# Side-chain edits in a minibinder against glutathione S-transferase kappa 1

The target was vertebrate glutathione S-transferase kappa 1.

Target sequence: MGPVPRTLELFYDVLSPYSWFGFEVLCRYKNIWNINLQLRPTLIAGIMKDSGSLSAMRFLTAVNMEHPEMLEKVSRELWMRVWSRDEDISEPQSILAAAEKAGMSTEQAQVLLEEMSTPKVKNKLKETTEAACKYGAFGLPVTVAHLDGQTHMLFGSDRMELLAHLLGEKWMGPVPPAINAKL

Starting binder sequence: MKRLRKRVAKFFEKYAEFIGDDMRKGYYDFLKENNVDLDKMLDKMAEILMKAVRSILKDILEEKPEELPKDDEEVLDTFFKDDEEIDDFIMRFF

Modelled complex:
Amino acid sequence: MGPVPRTLELFYDVLSPYSWFGFEVLCRYKNIWNINLQLRPTLIAGIMKDSGSLSAMRFLTAVNMEHPEMLEKVSRELWMRVWSRDEDISEPQSILAAAEKAGMSTEQAQVLLEEMSTPKVKNKLKETTEAACKYGAFGLPVTVAHLDGQTHMLFGSDRMELLAHLLGEKWMGPVPPAINAKL
Amino acid sequence: MKRLRKRVAKFFEKYAEFIGDDMRKGYYDFLKENNVDLDKMLDKMAEILMKAVRSILKDILEEKPEELPKDDEEVLDTFFKDDEEIDDFIMRFF
């Protein structure tokens, strides 16, 4: 058995393009740095309940609770809708389309659309947002690293080299070389 | 040009200068790879922030939830003391 992966929690909101950049960097490194990357949909402002992202972040919370293996793909697709294609992420039809494009069956996505309005999912998003605040977050993205019983909070997508240092790993830039890269 | 849009653009420039050469290149390549138009991204960021400001100010006035001024610049002057507070707000959101 190899060494136990270190746990990193990435708190993010799809209305942050810097969260998206940090997300893609961490996803590229998760197998290189031997980390257990836990994606945590968050509404850090707490003040954006009627924003265009509230429904999307509730949906991602439901995805995380019921189909966590799809969370990465659905999150990526929602970011692409907002920032790459200038498409809607607030209407149920738009969220359904994003989930389907990400690879969810229509039936799975429709169940999650209904679940996102339940107190269970609404409260979970609030709990995740409060957890970020308890770590001292004052914006997003936030990466929380759990190392040897210590907790380290890093704010911003530009903290990845420091994170590599804390992990005892090599920073090879935002796009690491393929496996067996020559250093 | 809207004041908020100008501050968002300056925030992006400062971010690009602070993150170092490899991250800067990576971020611009990332935007290009994902077909993100920079001007449209900055416009949308400003729009998101303006909606957030109006929402917060509306909540602050909750005892009398009167109509906020329609002029965005007047709303910003009500909510923020100076550009430094605007810049801090941008940083918290993005």

All structures and binding outcomes described here were predicted computationally, not measured.

## Helix 3 and the loop leading into it

The first design carried the binder edit I56→E and ranked better than the start. Neither side chain at this helix 3 position made a stable contact with the target. Elsewhere, binder F89 gained packing against target I47, while binder Y15 lost its contact with target D158 and binder R92 lost a backbone hydrogen bond to target L140. Glutamate may suit a solvent-facing site better than isoleucine, but the contacts offered no clear explanation. The edit was carried forward.

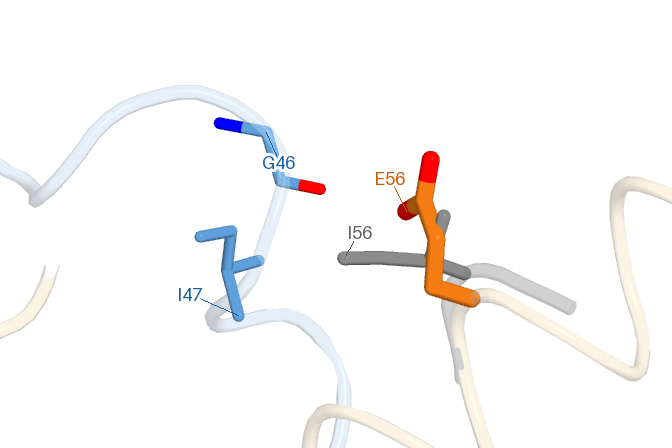
Binder edit I56→E near target G46 and I47, with the old side chain in gray, the new one in orange and target residues in blue. Here and below, any dashes link polar atoms that lie close in one sampled model; some don't hold up in repeat predictions, and the text doesn't count them.

V36→Y, in the loop before helix 3, was expected to reduce affinity relative to the running best. Valine had nestled against target W20, W83 and S84, whereas the tyrosine variant could not be placed reliably. A large ring may simply not fit beside those tryptophans, though without a trustworthy structure that remained an inference. Valine stayed.

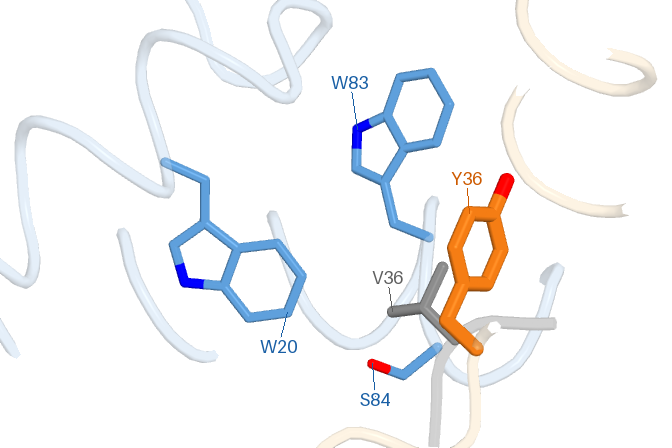
Binder edit V36→Y with target W20, W83 and S84.

## Around target D158, and a loop away from the interface

With M23→L in helix 2, the design ranked about level with the running best. Methionine had lain against target F21, W171 and P174; leucine kept F21 and W171 and touched D158 in place of P174. One hydrophobic side chain apparently stood in for another on this largely nonpolar patch. The edit was not kept.

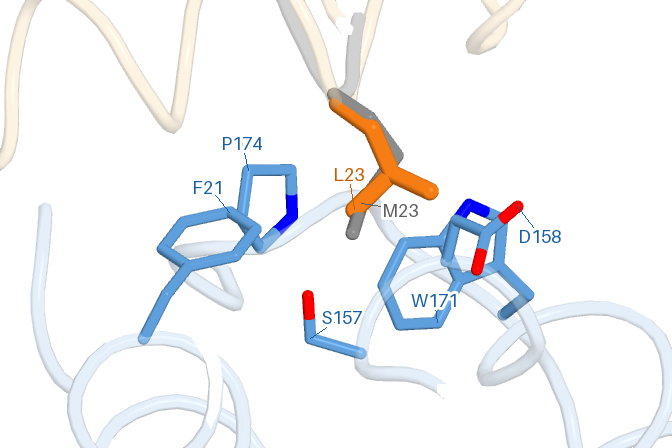
Binder edit M23→L with target F21, S157, D158, W171 and P174.

I19→L, in helix 1, ranked better and joined the running best. Both isomers rested against target D158, and no other contact changed. Leucine branches farther from the backbone and generally favors a helix more than isoleucine does, which could account for a gain that the contacts left unexplained.

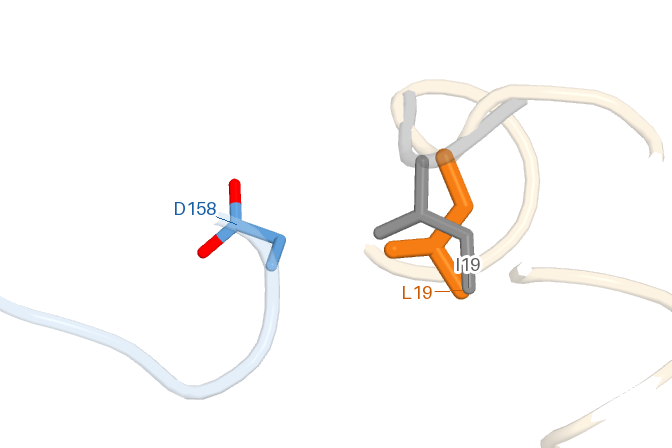
Binder edit I19→L beside target D158.

The loop edit P65→G was expected to enhance affinity. Neither residue engaged the target in a sustained way, but binder F93 exchanged a contact with target I44 for one with target A45. Replacing rigid proline with flexible glycine may have let the binder settle differently, so any benefit was probably indirect. Glycine was carried forward.

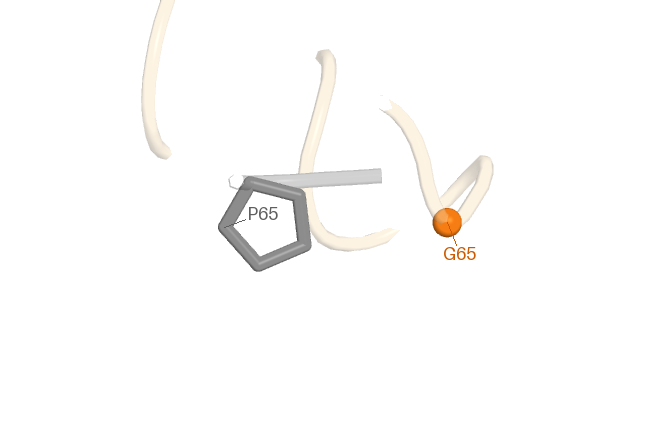
Binder edit P65→G, with the old binder superposed on the new pose and no target residue near enough to draw.

## The aromatic surface from target Y18 to F21

The next design combined F30→Y/F93→P and ranked far worse than the running best. In helix 2, tyrosine preserved the phenylalanine's packing on target W20, F21 and E24 and added hydrogen bonds to W20 and E24. In helix 5, binder F93 had touched target A45, M48 and S51, whereas proline met target I47 and M48. Binder A52 and F89 also lost touch with target M48, and binder M45 with target Y18.

Proline removes both an aromatic ring and a backbone hydrogen-bond donor, making it a plausible culprit, but neither edit was tested alone. The new hydrogen bonds did not rescue the pair, and both edits were dropped.

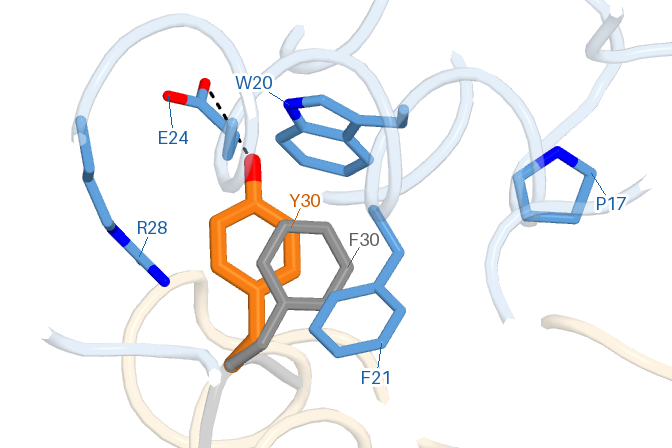
Binder edit F30→Y with target P17, W20, F21, E24 and R28.

M45→W, in helix 3, ranked worse. Methionine had reached target Y18 and W83, while tryptophan leaned only on target P17. Binder F11, A52 and S55 also lost their contacts with target Y18, M48 and D50, respectively. The rigid indole probably could not follow the path of the slender methionine and disturbed the wider fit. Methionine was retained.

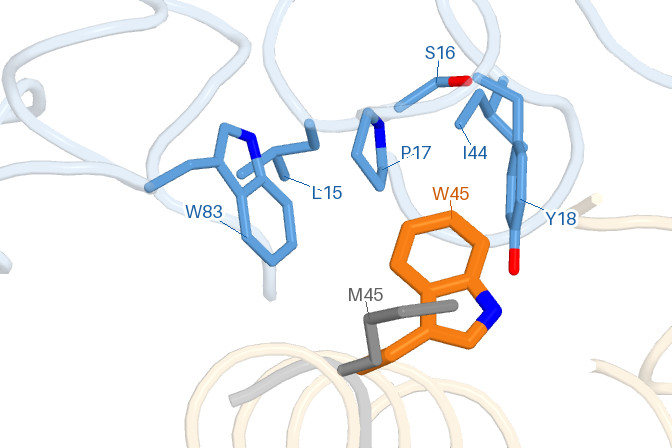
Binder edit M45→W with target L15, S16, P17, Y18, I44 and W83.

F11→E in helix 1 left the ranking essentially unchanged. The phenylalanine had lain against target Y18, and glutamate found no lasting partner, while binder M45 picked up target P17. The ring contact therefore seemed dispensable, or at least easily compensated. The running best kept F11.

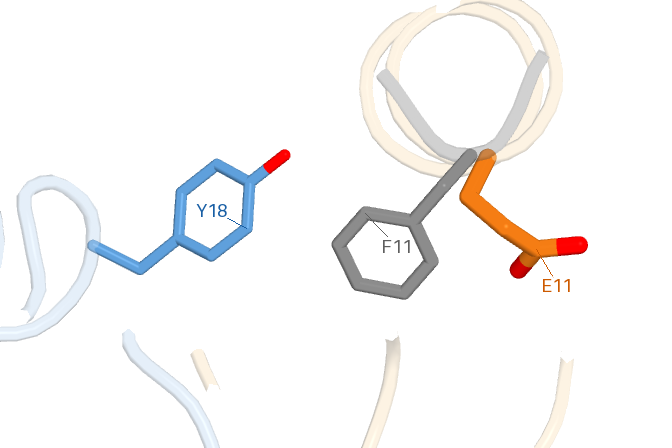
Binder edit F11→E beside target Y18.

At the neighboring position, F12→Y ranked about the same as the running best. Either ring only grazed target Y18, so the added hydroxyl appeared to offer little. Some packing elsewhere disappeared, including that of binder F89 on target M48, at no evident cost. The edit was set aside.

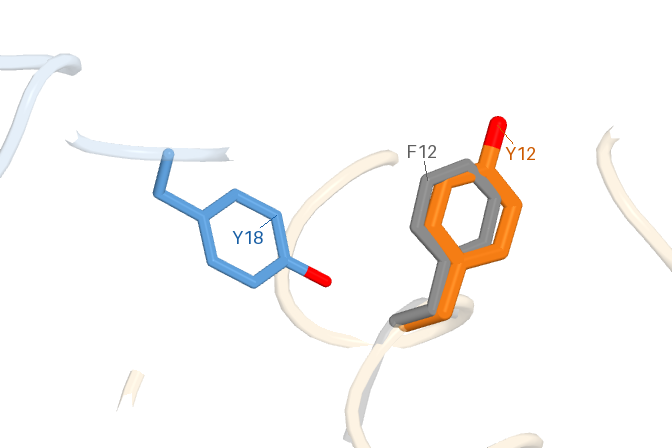
Binder edit F12→Y beside target Y18.

## The binder's termini

R3→Y, near the start of helix 1, made no appreciable difference to predicted affinity. Neither arginine nor tyrosine held a contact with the target, so the new ring presumably had nothing to work against. Arginine remained.

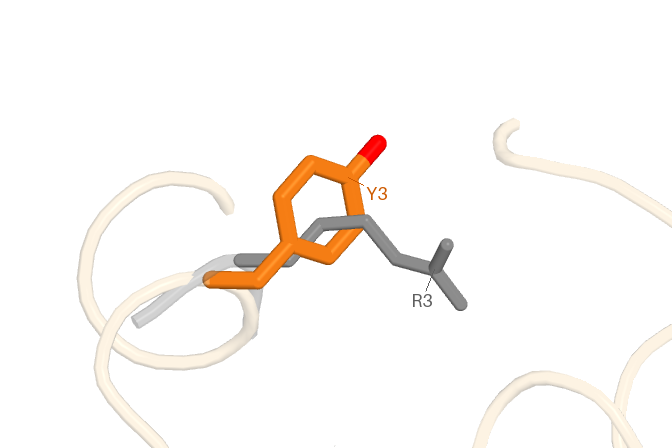
Binder edit R3→Y, with no target residue close enough to be shown.

At the C-terminus, F94→H was expected to reduce affinity. Phenylalanine had sat against target L15 and Y18, with a backbone hydrogen bond to target S16. Histidine lay instead against target F155 and formed hydrogen bonds with target S157 and D158. These polar interactions apparently did not repay the loss of the original hydrophobic seat, perhaps because polar groups must shed water to pair. F94 was kept.

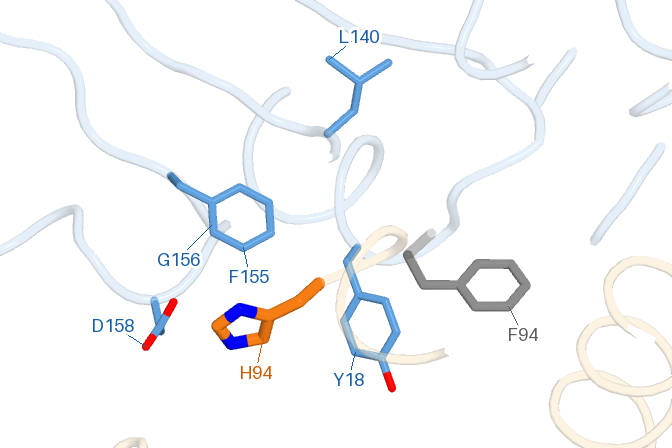
Binder edit F94→H with target Y18, L140, F155, G156 and D158, the old binder superposed on the new pose.

## The central aromatic surface and its flanks

The pair F12→D/F30→M ranked better than the running best. Where binder F12 had only brushed target Y18, aspartate formed a hydrogen bond to it, a natural pairing for a carboxylate and a tyrosine hydroxyl. Methionine at binder position 30 maintained the packing on target W20, F21 and E24. In addition, binder L19, M23 and N34 gained contacts with target F21, M160 and M80, respectively, while binder A52 and F89 let go of target M48.

The hydrogen bond, a closer fit around the flexible methionine, or both could have been responsible, since no design separated them. Both edits were carried forward.

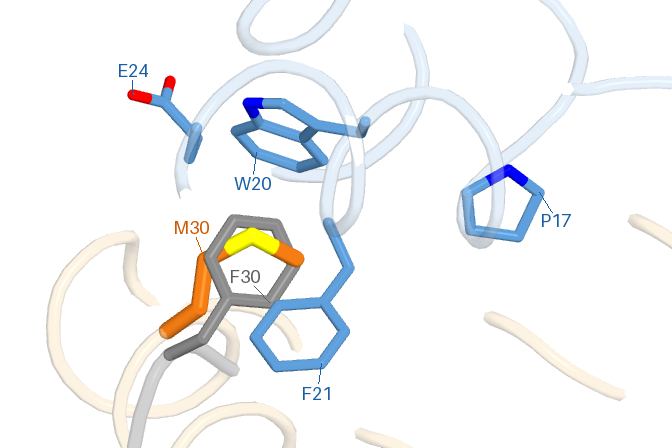
Binder edit F30→M with target P17, W20, F21 and E24.

M91→S, in helix 5, ranked on a par with the new running best. Methionine had packed against target F138 and F155, and the short serine made no persistent contact. Although the methionine looked well matched to those rings, the result suggested that it contributed little. The edit was not adopted.

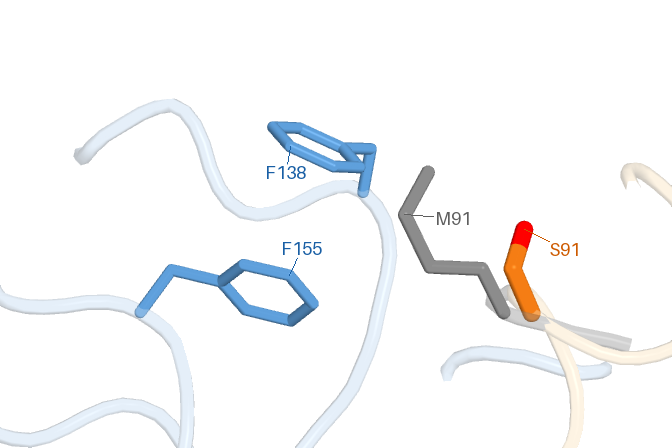
Binder edit M91→S with target F138 and F155.

Predicted affinity held steady with I48→M in the binder's helix 3. Isoleucine had touched target L15, and methionine reached both L15 and target W83, but binder F94 lost its own contact with L15. The gain and loss may have cancelled. Isoleucine stayed.

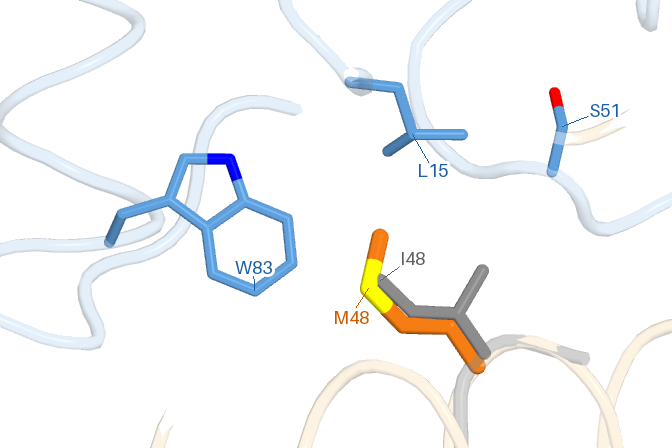
Binder edit I48→M with target L15, S51 and W83.

The design with Y27→D/I48→Y ranked worse. Binder Y27, in helix 2, had spanned target Y18 and F21, whereas aspartate touched only F21. Tyrosine at binder position 48 kept target L15 and added target V82. Packing around target F21 also rearranged, with binder L19 and M23 giving way to binder Y15 and L31. Placing a charge against aromatic rings was a likely cost, but the extra bulk at position 48 could not be excluded. Neither edit was kept.

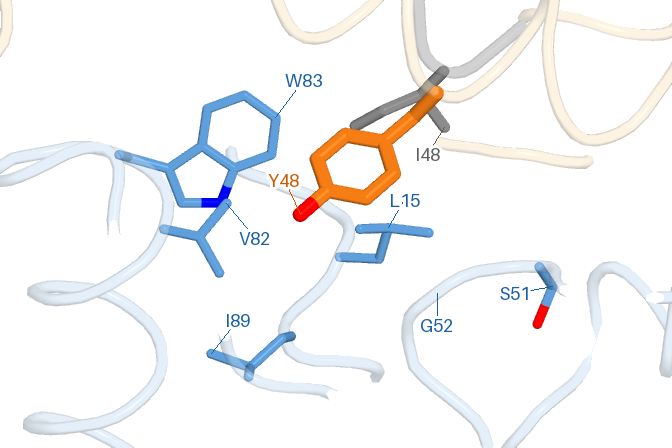
Binder edit I48→Y with target L15, S51, G52, V82, W83 and I89.

F18→I, in helix 1, did not noticeably move the ranking. Phenylalanine had only skimmed target D158, and isoleucine packed against it more fully. A nonpolar contact with a charged residue probably offered little reward, and the running best was left as it was.

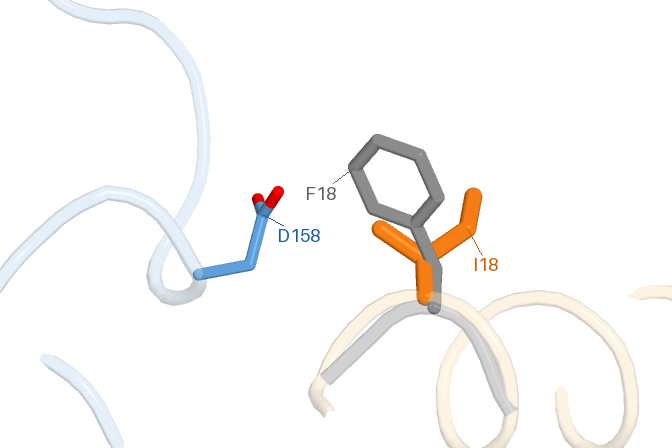
Binder edit F18→I beside target D158.

M23→K, in helix 2, was expected to reduce affinity. In the running best, methionine lay among target F21, M160, W171 and P174. Lysine kept only W171 of these, touched target D158 and formed a salt bridge with target E161. Since leucine had been tolerated earlier, the site seemed to prefer a hydrophobic side chain, with the salt bridge a poor exchange for nonpolar packing. Methionine was retained.

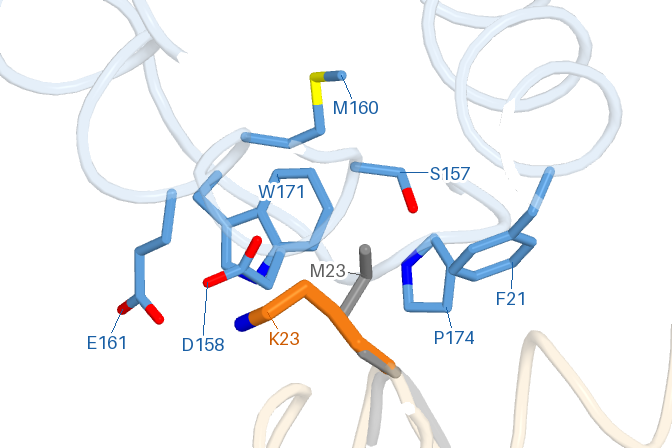
Binder edit M23→K with target F21, S157, D158, M160, E161, W171 and P174.

## The interface as a whole

The best design overall carried F12→D/I19→L/F30→M/I56→E/P65→G. It ranked far better than the start, and its interface was predicted with confidence.

Final binder sequence: MKRLRKRVAKFDEKYAEFLGDDMRKGYYDMLKENNVDLDKMLDKMAEILMKAVRSELKDILEEKGEELPKDDEEVLDTFFKDDEEIDDFIMRFF

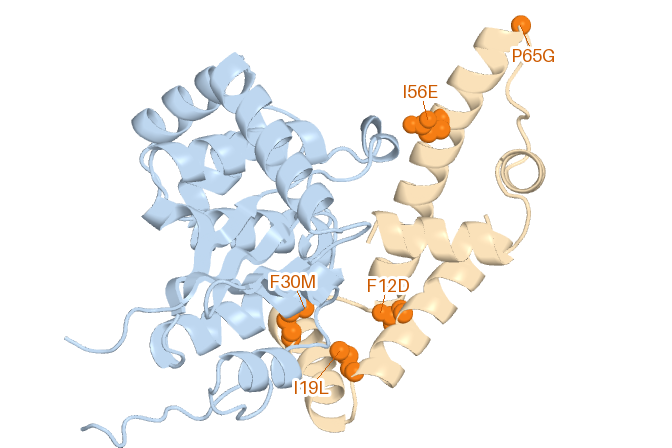
The whole final complex, with the target in pale blue, the binder in pale orange and side chains that differ from the start as orange spheres.

The predictions favored a binder that covered target Y18, W20, F21 and W83 with hydrophobic side chains of the right size. On the binder, the clearest preferences were for compact valine at 36, flexible methionine at 45, phenylalanine at 94, and methionine or leucine at 23. Aspartate at 12 and methionine at 30 were favored as a pair, and the case for tyrosine at 27 likewise rested on a combined edit. Leucine at 19, glycine at 65 and glutamate at 56 each helped without gaining a direct contact when introduced, although E56 touched target I47 in the final model.

Polar contacts surrounded this core. Binder Y15, N34 and S55 formed hydrogen bonds with target S157, S84 and D50, and binder K44 and D59 formed salt bridges with target D86 and K49, though none of these binder positions was edited. Binder positions 3, 11, 18 and 91 tolerated the substitutions tried, and 48 accepted methionine.

The predictions argued against large rings at binder positions 36 and 45, lysine at 23 and histidine at 94, as well as the combinations F30→Y/F93→P and Y27→D/I48→Y. Where a design gained hydrogen bonds or a salt bridge but gave up well-fitted hydrophobic packing, they favored keeping the packing.